# Antibody Fv design against a Bacillales DUF1871 protein

The starting design is an antibody Fv that sits across a patch of helices and loops on a DUF1871 domain-containing protein from Bacillales. The effects described here, structures and outcomes alike, are predictions from a structural model and have not been checked by experiment.

Target: MNTAEMNTQLVLLLKKWDPFKVGPNHYDTEIADVIQATHSTEDSKHLAGAIQHIYEFSFEEFIPFIHCEVIAEKLLHIKNQASCSL

Starting design: VH: QVQLVQSGAEVKETGESLNISCKVSGNTPTRFSVSWVRQMPGNGLEWMGRIQLEHSIINYRPSFQGHVTISADKSTSTAYLQWRSLKASDTAMYYCARLHTKVPPSQPKAPPDDIWGQGTMVTVSS VL: EIVMTQSPLTLPVTPGAPASISCRSSQSVEDYFGINYLDWYLQKPGQSPQLLIYLASYRDSGVPDRFSGSGSGTDFTLKISRVEAEDVGVYYCMQSHEGFDFGQGTRLEIK

Structure prediction before any mutation:
């Protein structure tokens, strides 16, 4: 799976996540930032922290860290599957 | 300069309803959140909840959920704190405030947009 | 909810002397980037709270350099190198890592 195909899968996952119940079309900037963060780390807790920062800063509202951890683990799972080409 | 201007002092009886307001004046970001903070007589500060004005995203401290209602009117940039039935224990000073949130990773030293209203004294007699 | 515990609760200080206030949190307020979401407020008599220190150690605009903050994780300190009469009031720590929680306050008095 190439980087573009992986990013498509990451976007599909993140578009299903509406943590503030404002509708899925309100997160395009945040999704782009999370995809970049996903490429930059292998650690689920660091990625969860990045997700929390991106969304909380942009929306000025709290997301529990454990909710961000669930999403981070799913994103890294997709990334690890994409890099495992055997 | 952004300012938070609160409605005037209230003297009420138990069982009455009350709605106090916090008007945001000046140029604000599109996404602007207002917190309510209670200070009971002789006591410290308690965060009650926060509303993000653009999307009406509300977060309550669990101990206040169901006891007060936080709302906003986006068209007037005004946040509200409401009681359906006041108790004597609701006697307190109520502040609205914009409290500092998570910093952007690229600017961790950026000064916060910390802003407090002047307070609204609510006195509830039995 | 994070319990914020301040000590002492009352702090009488001679003018010109140093003062130190401790704030301890029930869980870490440090994020995975090493940022500590711990702020210090002063409420002077009859006034709204005003921010002194943000993110554990940064002074807000206009705050005198005799105020300093330090600490990380769960243990934080506000220091005043030389207390002045205008410093009288109640000092609160507040965490903003997960929700908002204030300490119970420290009343600084001149004596």
């Amino acid at each position: 799976m190439n980087t573009a195909e992986m990013n498509t899968q990451l976007v599909l996952l993140l578009k299903k996540w509406d943590p503030f119940k404002v509708g899925p079309n309100h997160y395009d900037t945040e999704i782009a930032d999370v995809i970049q963060a996903t490429h930059s780390t292998e650690d689920s807790k660091h990625l969860a922290g990045a997700i929390q920062h991106i969304y909380e800063f942009s929306f000025e509202e709290f997301i529990p860290f454990i909710h961000c951890e669930v999403i981070a683990e799913k994103l890294l799972h997709i990334k690890n599957q994409a890099s495992c080409s055997l | 300069q952004v300012q938070l201007v609160q409605s005037g002092a209230e003297v009420k009886e138990t069982g009455e309803s009350l709605n106090i307001s916090c008007k945001v004046s000046g140029n604000t970001p599109t996404r602007f959140s207002v917190s309510w903070v209670r200070q009971m007589p002789g006591n410290g500060l308690e965060w009650m909840g926060r509303i993000q004005l653009e999307h009406s995203i509300i977060n309550y401290r669990p101990s206040f959920q169901g006891h007060v209602t936080i709302s906003a009117d986006k068209s007037t940039s005004t946040a509200y704190l409401q009681w359906r039935s006041l108790k004597a224990s609701d006697t307190a000073m109520y502040y609205c405030a914009r409290l500092h949130t998570k910093v952007p990773p690229s600017q961790p030293k950026a000064p916060p947009d910390d802003i407090w209203g002047q307070g609204t004294m609510v006195t509830v007699s039995s | 909810e994070i319990v914020m515990t301040q000590s002492p609760l009352t702090l009488p200080v001679t003018p010109g002397a140093p003062a130190s206030i401790s704030c301890r949190s029930s869980q870490s307020v440090e994020d995975y980037f090493g940022i500590n979401y711990l702020d210090w407020y002063l409420q002077k008599p009859g006034q709204s709270p005003q921010l002194l220190i943000y993110l554990a150690s940064y002074r807000d605009s206009g705050v005198p350099d005799r105020f300093s903050g330090s600490g990380s994780g769960t243990d934080f300190t506000l220091k005043i190198s030389r207390v002045e009469a205008e410093d009288v009031g109640v000092y609160y720590c507040m965490q903003s890592h997960e929700g908002f929680d204030f300490g119970q306050g420290t009343r600084l008095e001149i004596k």

Numbering is sequential along each chain and follows no antibody scheme. Heavy-chain Arg31, Arg50, Arg98 and Lys102 form salt bridges with target Glu30, Glu61, Glu60 and Glu56, respectively. CDR-H2 covers target Phe20, Val22 and Phe59, while CDR-H3 reaches target His53 and Phe57. The light chain meets the target helix around Gly49, along with target Phe62.

Each round modifies the current lead, the best design up to that point, and is compared with it.

## Round 1: heavy-chain S33Y

Ser33 in CDR-H1 lies against target Glu60 and hydrogen-bonds with it. The replacement is predicted to weaken binding severely and is dropped. No reliable placement of the Fv emerges, probably because a tyrosine ring cannot fit so close to Glu60.

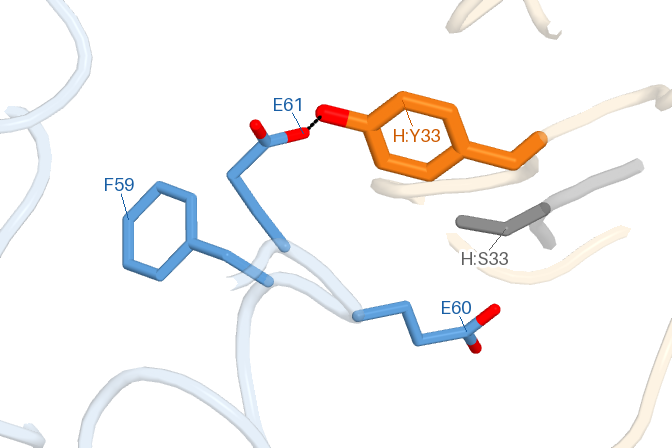
Heavy-chain S33Y near target Phe59, Glu60 and Glu61, with the old side chain in gray, the new one in orange and target residues in blue. These views use one predicted model apiece and draw its polar contacts as dashes; the text counts only contacts that most of the models share.

## Round 2: light-chain E98S

Glu98 in CDR-L3 only grazes target Gln52 and Phe62. Predicted binding is essentially unchanged, so the lead stands. Serine still brushes Phe62, and light-chain Tyr37 gains a hydrogen bond to target His53. This peripheral glutamate seems to contribute little.

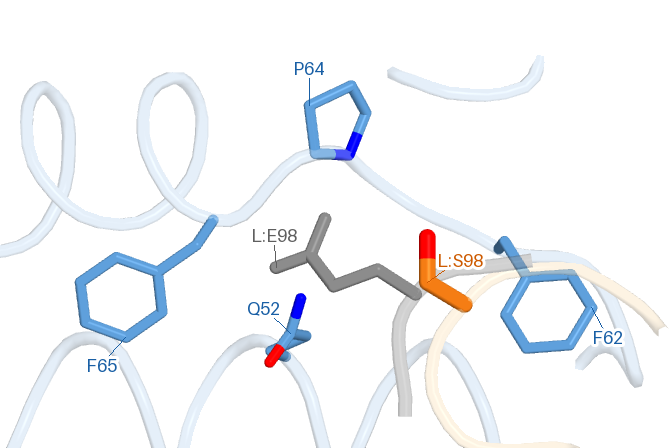
Light-chain E98S with target Gln52, Phe62 and Phe65.

## Round 3: heavy-chain T101V

Thr101 in CDR-H3 makes only slight contact with target Glu60. The replacement is predicted to strengthen binding, and this design becomes the current lead. Valine nestles against target Glu56, Glu60 and Phe62, although heavy-chain Arg50 leaves Phe62 and light-chain Phe33 leaves target His53. Exchanging a hydroxyl for a methyl keeps the shape and likely suits the aromatic ring and the nonpolar stems of the glutamates.

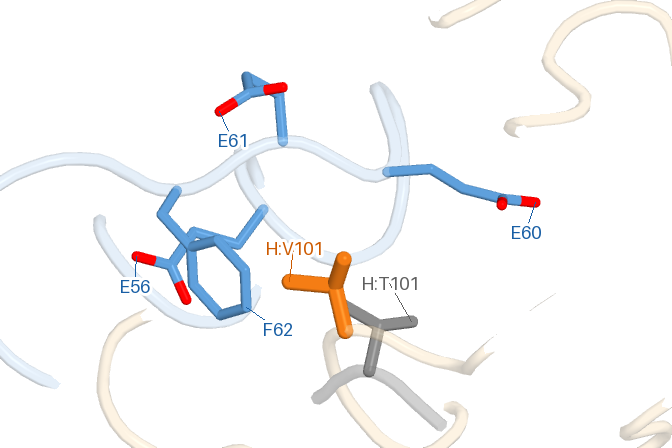
Heavy-chain T101V among target Glu56, Glu60, Glu61 and Phe62.

## Round 4: heavy-chain H55R

His55 in CDR-H2 rests on target Val22, His26 and Phe59. Arginine is predicted to destabilize the complex and is not kept. It adds a hydrogen bond to His26 but loses Phe59, and heavy-chain Gln52 no longer bonds to the Phe59 backbone. A ring appears to fit this largely nonpolar patch better than a long, charged chain.

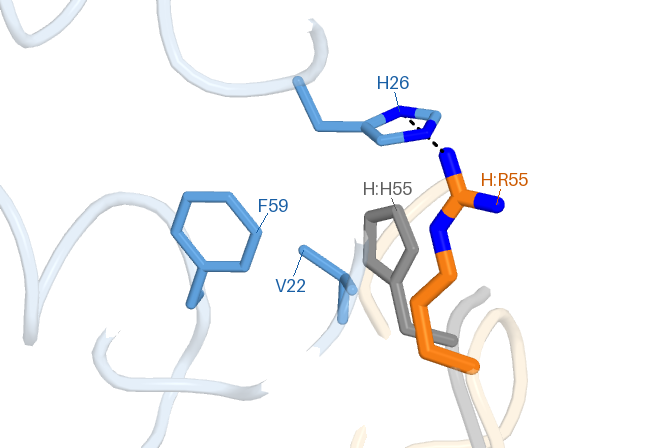
Heavy-chain H55R facing target Val22, His26 and Phe59.

## Round 5: heavy-chain L99F/H100R

Neither Leu99 nor His100 in CDR-H3 touches the target consistently. Together, the replacements are predicted to stabilize the complex, and both pass into the current lead. Phe99 only skims target Glu60, and Arg100 makes no lasting contact. Heavy-chain Arg31 gains a hydrogen bond to the target Ser58 backbone, while heavy-chain Ser33 loses its packing against Glu60. The contacts do not explain the gain, which could come indirectly from either replacement.

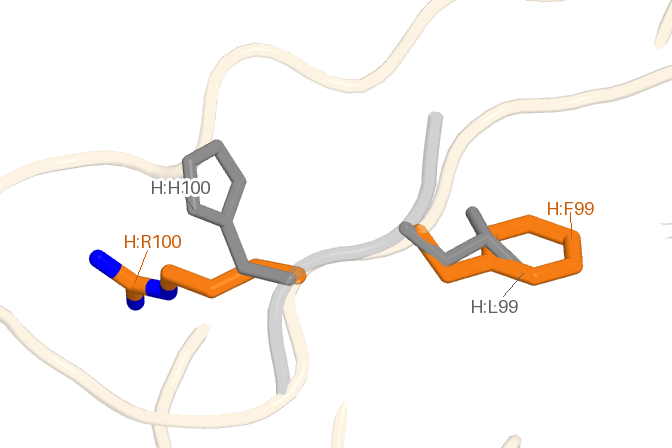
Heavy-chain L99F/H100R, with no target residue near enough to draw.

## Round 6: heavy-chain H55F/P111S

His55 lies on target Val22, His26 and Phe59, whereas Pro111 in CDR-H3 has no regular partner. The pair leaves predicted binding about level and is set aside. Phe55 covers the same residues, consistent with either ring serving here, and Ser111 stays off the target.

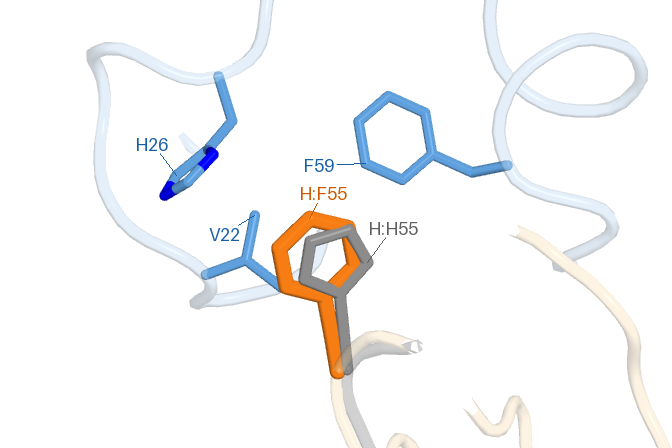
Heavy-chain H55F beside target Val22, His26 and Phe59.

## Round 7: heavy-chain V101E/K102M, light-chain G99K

Val101 contacts target Glu56, Glu60 and Phe62. Lys102 lies along target His53 and Phe57 and pairs with Glu56, while Gly99 in CDR-L3 grazes Phe62. The combination is predicted to destabilize the complex sharply and is discarded.

Glu101 retains only a faint contact with Glu60. Met102 lies against Glu56, Phe57 and Phe62 but cannot form the salt bridge, and heavy-chain Val103 loses its backbone hydrogen bond to His53. Lys99 remains marginal. Adding an acid and removing a base beside the target's glutamates is a plausible cause.

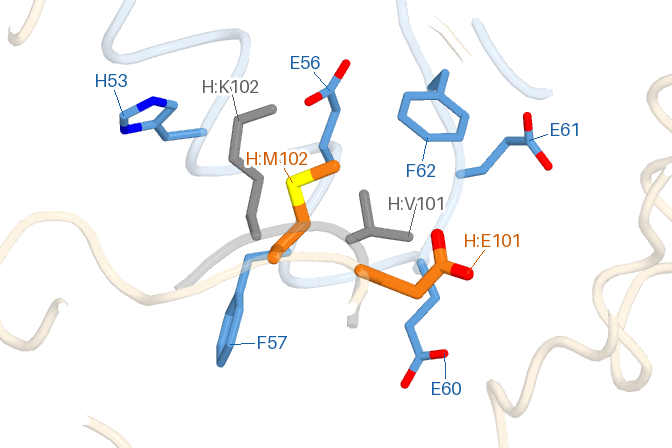
Heavy-chain V101E/K102M with target His53, Glu56, Phe57, Glu60 and Phe62.

## Round 8: light-chain Y32H/S96F/F100Y

In the current lead, Tyr32 in CDR-L1 hydrogen-bonds to target Asp43 and leans on Lys45 and His46. In CDR-L3, Ser96 brushes target Phe62 and Phe100 sits against it. These replacements are predicted to weaken binding greatly, and none is kept.

His32 touches target Lys45 and Phe65, Phe96 has no stable contact, and Tyr100 stays on Phe62. Heavy-chain Val101 and Lys102 both lose packing against target Glu56, and Val101 also leaves Phe62. Extra bulk in CDR-L3 may displace CDR-H3, though no single replacement can be blamed.

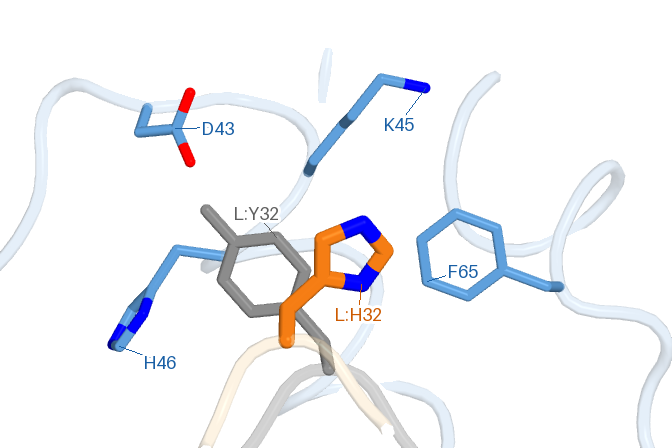
Light-chain Y32H near target Asp43, Lys45, His46 and Phe65.

## Round 9: heavy-chain I57D/P105G, light-chain G99V

Ile57 in CDR-H2 covers target Phe20, Val22 and Glu61. Pro105 in CDR-H3 rests on target Phe57, and Gly99 skims target Phe62. A large loss of binding is predicted, so the lead stands.

Asp57 gives up the hydrophobic contacts and places negative charge beside Glu61, which loses its salt bridge to heavy-chain Arg50. Gly105 leaves Phe57, while Val99 settles against Phe62. Charge repulsion and lost packing probably both contribute.

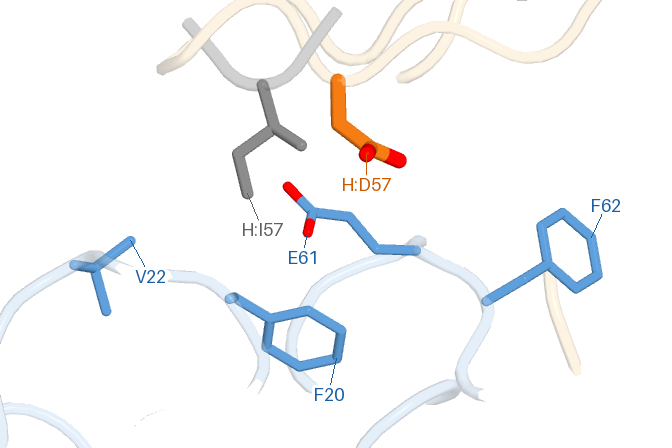
Heavy-chain I57D with target Phe20, Val22, Glu61 and Phe62.

## Round 10: heavy-chain R98P, light-chain Y32I

Arg98 in CDR-H3 forms a salt bridge with target Glu60, and Tyr32 contacts target Asp43, Lys45 and His46. The replacements are predicted to have little net effect on binding and are not adopted. Pro98 has no consistent contact, and Ile32 touches the target only lightly. Heavy-chain Arg50 picks up a salt bridge to Glu60, which may compensate for the missing arginine.

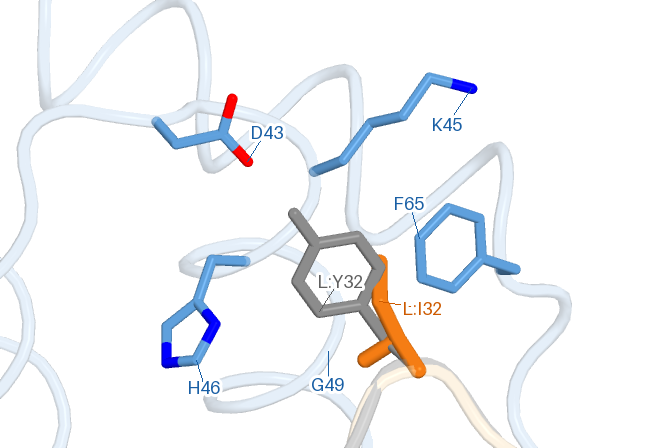
Light-chain Y32I near target Asp43, Lys45, His46 and Gly49.

## Round 11: heavy-chain S33T

Ser33 hydrogen-bonds with both the backbone and the side chain of target Glu60. With threonine, the predicted stability of the complex hardly moves, and serine stays. Thr33 keeps the same bonds, suggesting room for an added methyl where a ring does not fit.

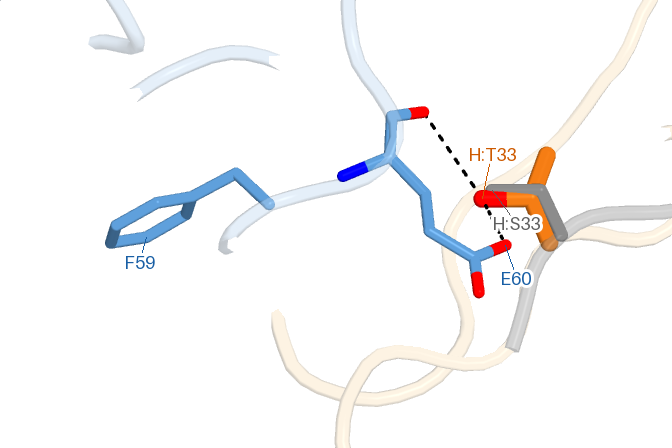
Heavy-chain S33T beside target Phe59 and Glu60.

## Round 12: heavy-chain V101L/K102E/V103F

Val101 sits among target Glu56, Glu60 and Phe62, Lys102 pairs with Glu56, and the Val103 backbone bonds to target His53. Changing all three is predicted to weaken binding markedly, and the variant is dropped.

Leu101 keeps only Glu60, Glu102 merely grazes target Phe57, and Phe103 lies against Phe57 without the His53 bond. As in round 7, the Glu56 salt bridge disappears. The charge reversal is a likely contributor, but the larger neighbors may matter too.

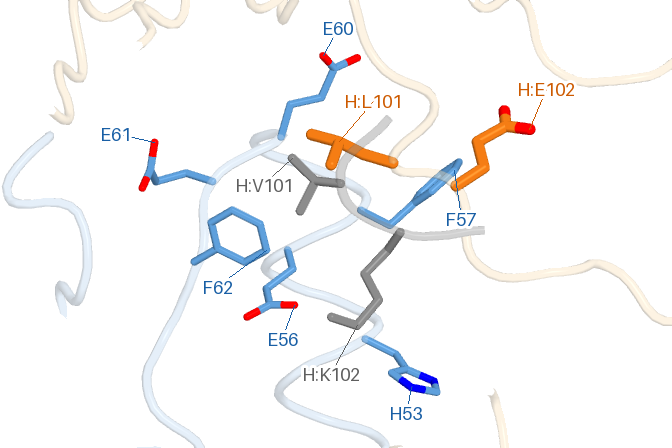
Heavy-chain V101L/K102E with target His53, Glu56, Phe57, Glu60 and Phe62.

## Round 13: heavy-chain P104L/D114N

In CDR-H3, Pro104 lies against target Phe57, while Asp114 has no regular target contact. No appreciable change in binding is predicted, and the lead is retained. Leu104 keeps the Phe57 contact and Asn114 stays clear, so another nonpolar side chain seems able to cover this ring.

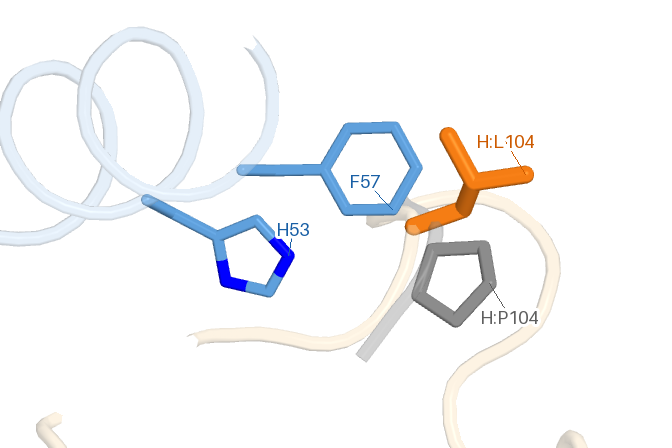
Heavy-chain P104L beside target His53 and Phe57.

## Round 14: light-chain Y32L

Tyr32 bonds to target Asp43 and rests on Lys45 and His46. Leucine is predicted to leave the complex about as stable as before and is not kept. It trades those contacts for target Phe65, which suggests that the tyrosine's hydrogen bond is dispensable.

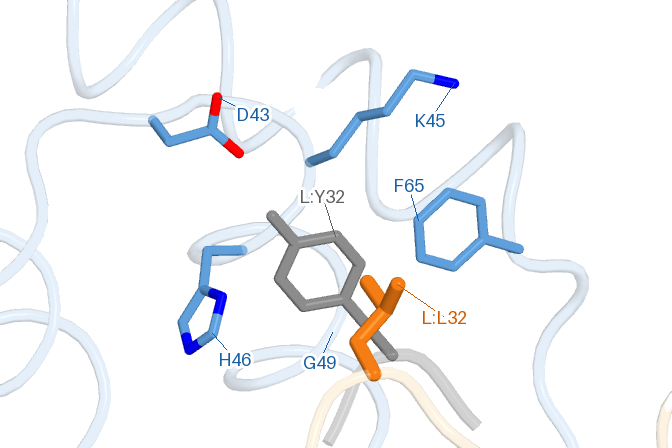
Light-chain Y32L with target Asp43, Lys45, His46 and Phe65.

## Round 15: heavy-chain H55F, light-chain H97Y

His55 covers target Val22, His26 and Phe59, and His97 in CDR-L3 brushes target Phe62. Predicted binding holds steady, leaving the lead in place. Phe55 again preserves the histidine's contacts, while Tyr97 only skims target Gln52, Phe62 and Phe65, apparently too lightly to matter.

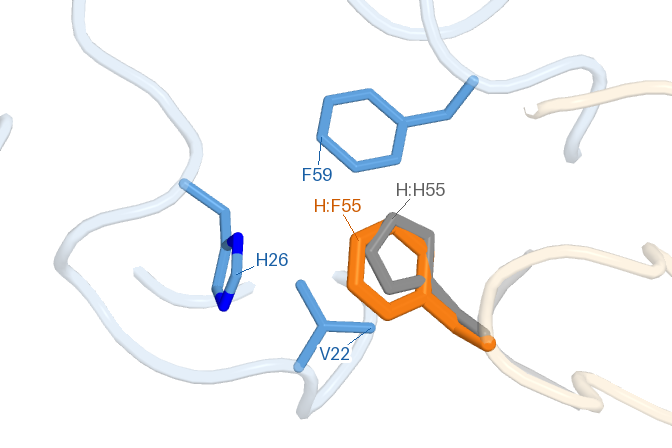
Heavy-chain H55F facing target Val22, His26 and Phe59.

## Round 16: heavy-chain I57Y, light-chain Y32N/Y37N

Ile57 contacts target Phe20, Val22 and Glu61. In CDR-L1, Tyr32 meets target Asp43, Lys45 and His46, and Tyr37 grazes target His53. The set is predicted to destabilize the complex substantially and is discarded.

Tyr57 keeps only Glu61, Asn32 moves to target Phe65, and Asn37 loses touch. Heavy-chain Arg31 and Gln52 lose their bonds to the backbone of target Ser58 and Phe59. As in round 9, Phe20 and Val22 lose their isoleucine partner, a plausible cause that is not tested alone.

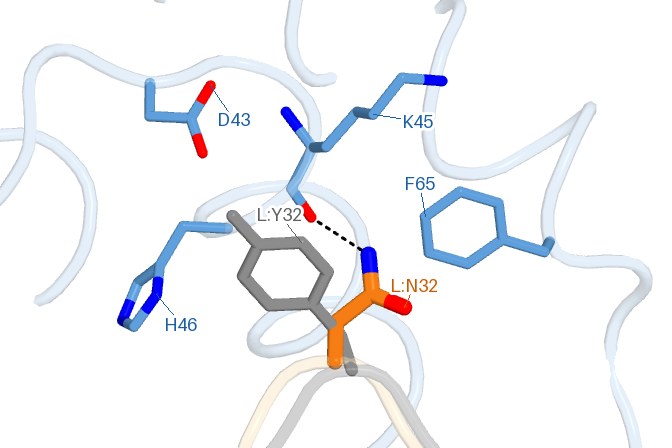
Light-chain Y32N near target Asp43, Lys45, His46 and Phe65.

## Round 17: heavy-chain R31Y, light-chain Y37D

Arg31 in CDR-H1 pairs with target Glu30, hydrogen-bonds to Ser58 and lies along Phe59. Tyr37 lightly touches target His53. The pair is predicted to weaken binding considerably, and neither replacement is kept.

Tyr31 rests on Ser58 and Phe59 without the salt bridge or hydrogen bonds, and Asp37 makes no lasting contact. Losing the arginine's polar network probably hurts, and an added acid may also suit this glutamate-rich surface poorly.

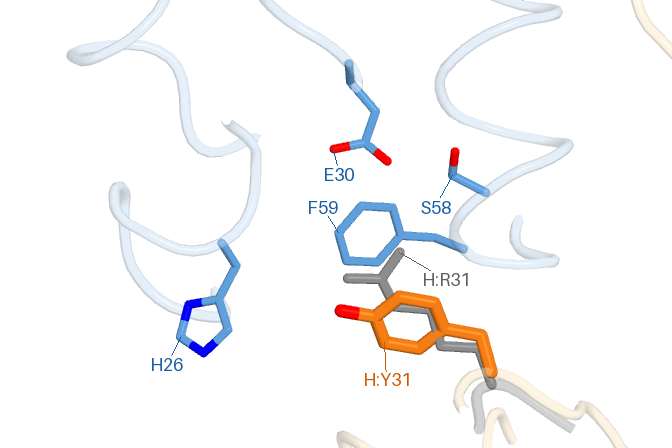
Heavy-chain R31Y with target His26, Glu30, Ser58 and Phe59.

## Round 18: heavy-chain S33G/H55F, light-chain Y32I

Ser33 hydrogen-bonds with target Glu60, His55 covers target Val22, His26 and Phe59, and Tyr32 meets target Asp43, Lys45 and His46. This combination is predicted to strengthen binding and becomes the current lead.

Gly33 keeps only the bond from its own backbone to Glu60. Phe55 retains the histidine's contacts, Ile32 brushes target Lys45 and Gly49, and heavy-chain Val101 gains contact with target Glu61. H55F and Y32I appear earlier in neutral variants, so extra room at position 33 is a tempting explanation, but S33G is never tested alone.

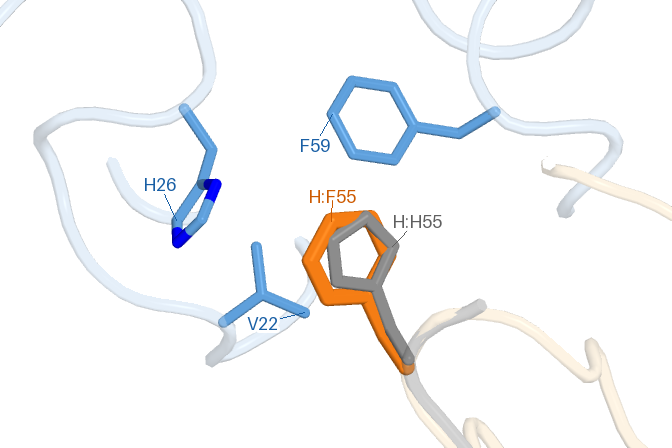
Heavy-chain H55F against target Val22, His26 and Phe59.

## Final design

The best design comes from round 18 and carries heavy-chain S33G/H55F/L99F/H100R/T101V and light-chain Y32I. It is predicted to bind far more strongly than the starting design, with a confidently modelled interface.

Final sequence: VH: QVQLVQSGAEVKETGESLNISCKVSGNTPTRFGVSWVRQMPGNGLEWMGRIQLEFSIINYRPSFQGHVTISADKSTSTAYLQWRSLKASDTAMYYCARFRVKVPPSQPKAPPDDIWGQGTMVTVSS VL: EIVMTQSPLTLPVTPGAPASISCRSSQSVEDIFGINYLDWYLQKPGQSPQLLIYLASYRDSGVPDRFSGSGSGTDFTLKISRVEAEDVGVYYCMQSHEGFDFGQGTRLEIK

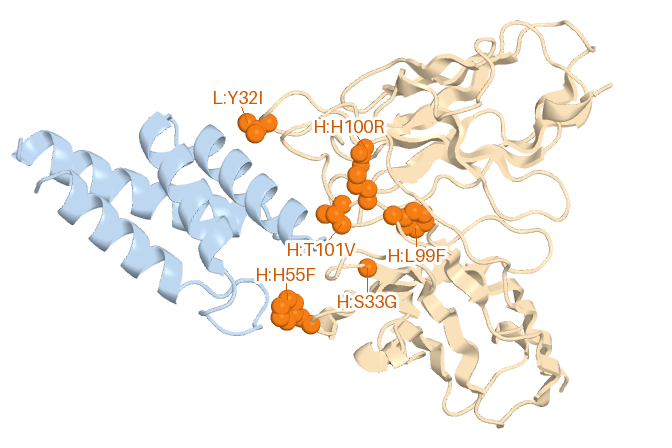
The final complex, with the target in pale blue, the binder in pale orange and side chains that differ from the start as orange spheres.

## What the predictions favor against this target

The heavy chain carries most of the interface, and the predictions favor positive charges opposite the target's glutamates: Arg31 at Glu30, Arg50 at Glu61 and Lys102 at Glu56. Heavy-chain Arg98 pairs with target Glu60 but appears replaceable when Arg50 steps in.

Heavy-chain position 33 needs a small residue beside target Glu60, and position 101 does well with a compact, nonpolar valine. Position 55 suits a ring against target Val22, His26 and Phe59, and position 57 suits isoleucine against target Phe20 and Val22. Nonpolar residues at heavy-chain 104 and 105 cover target Phe57. Light-chain Phe33 and Phe100 supply aromatic contacts at the edge, where light-chain positions 32, 97 and 98 tolerate some variation.

The predictions disfavor tyrosine at heavy-chain 33 and arginine at heavy-chain 55. Acids at heavy-chain 57, 101 or 102 and added bulk at light-chain 96 and 100 also look worth avoiding, although that evidence comes only from combined replacements.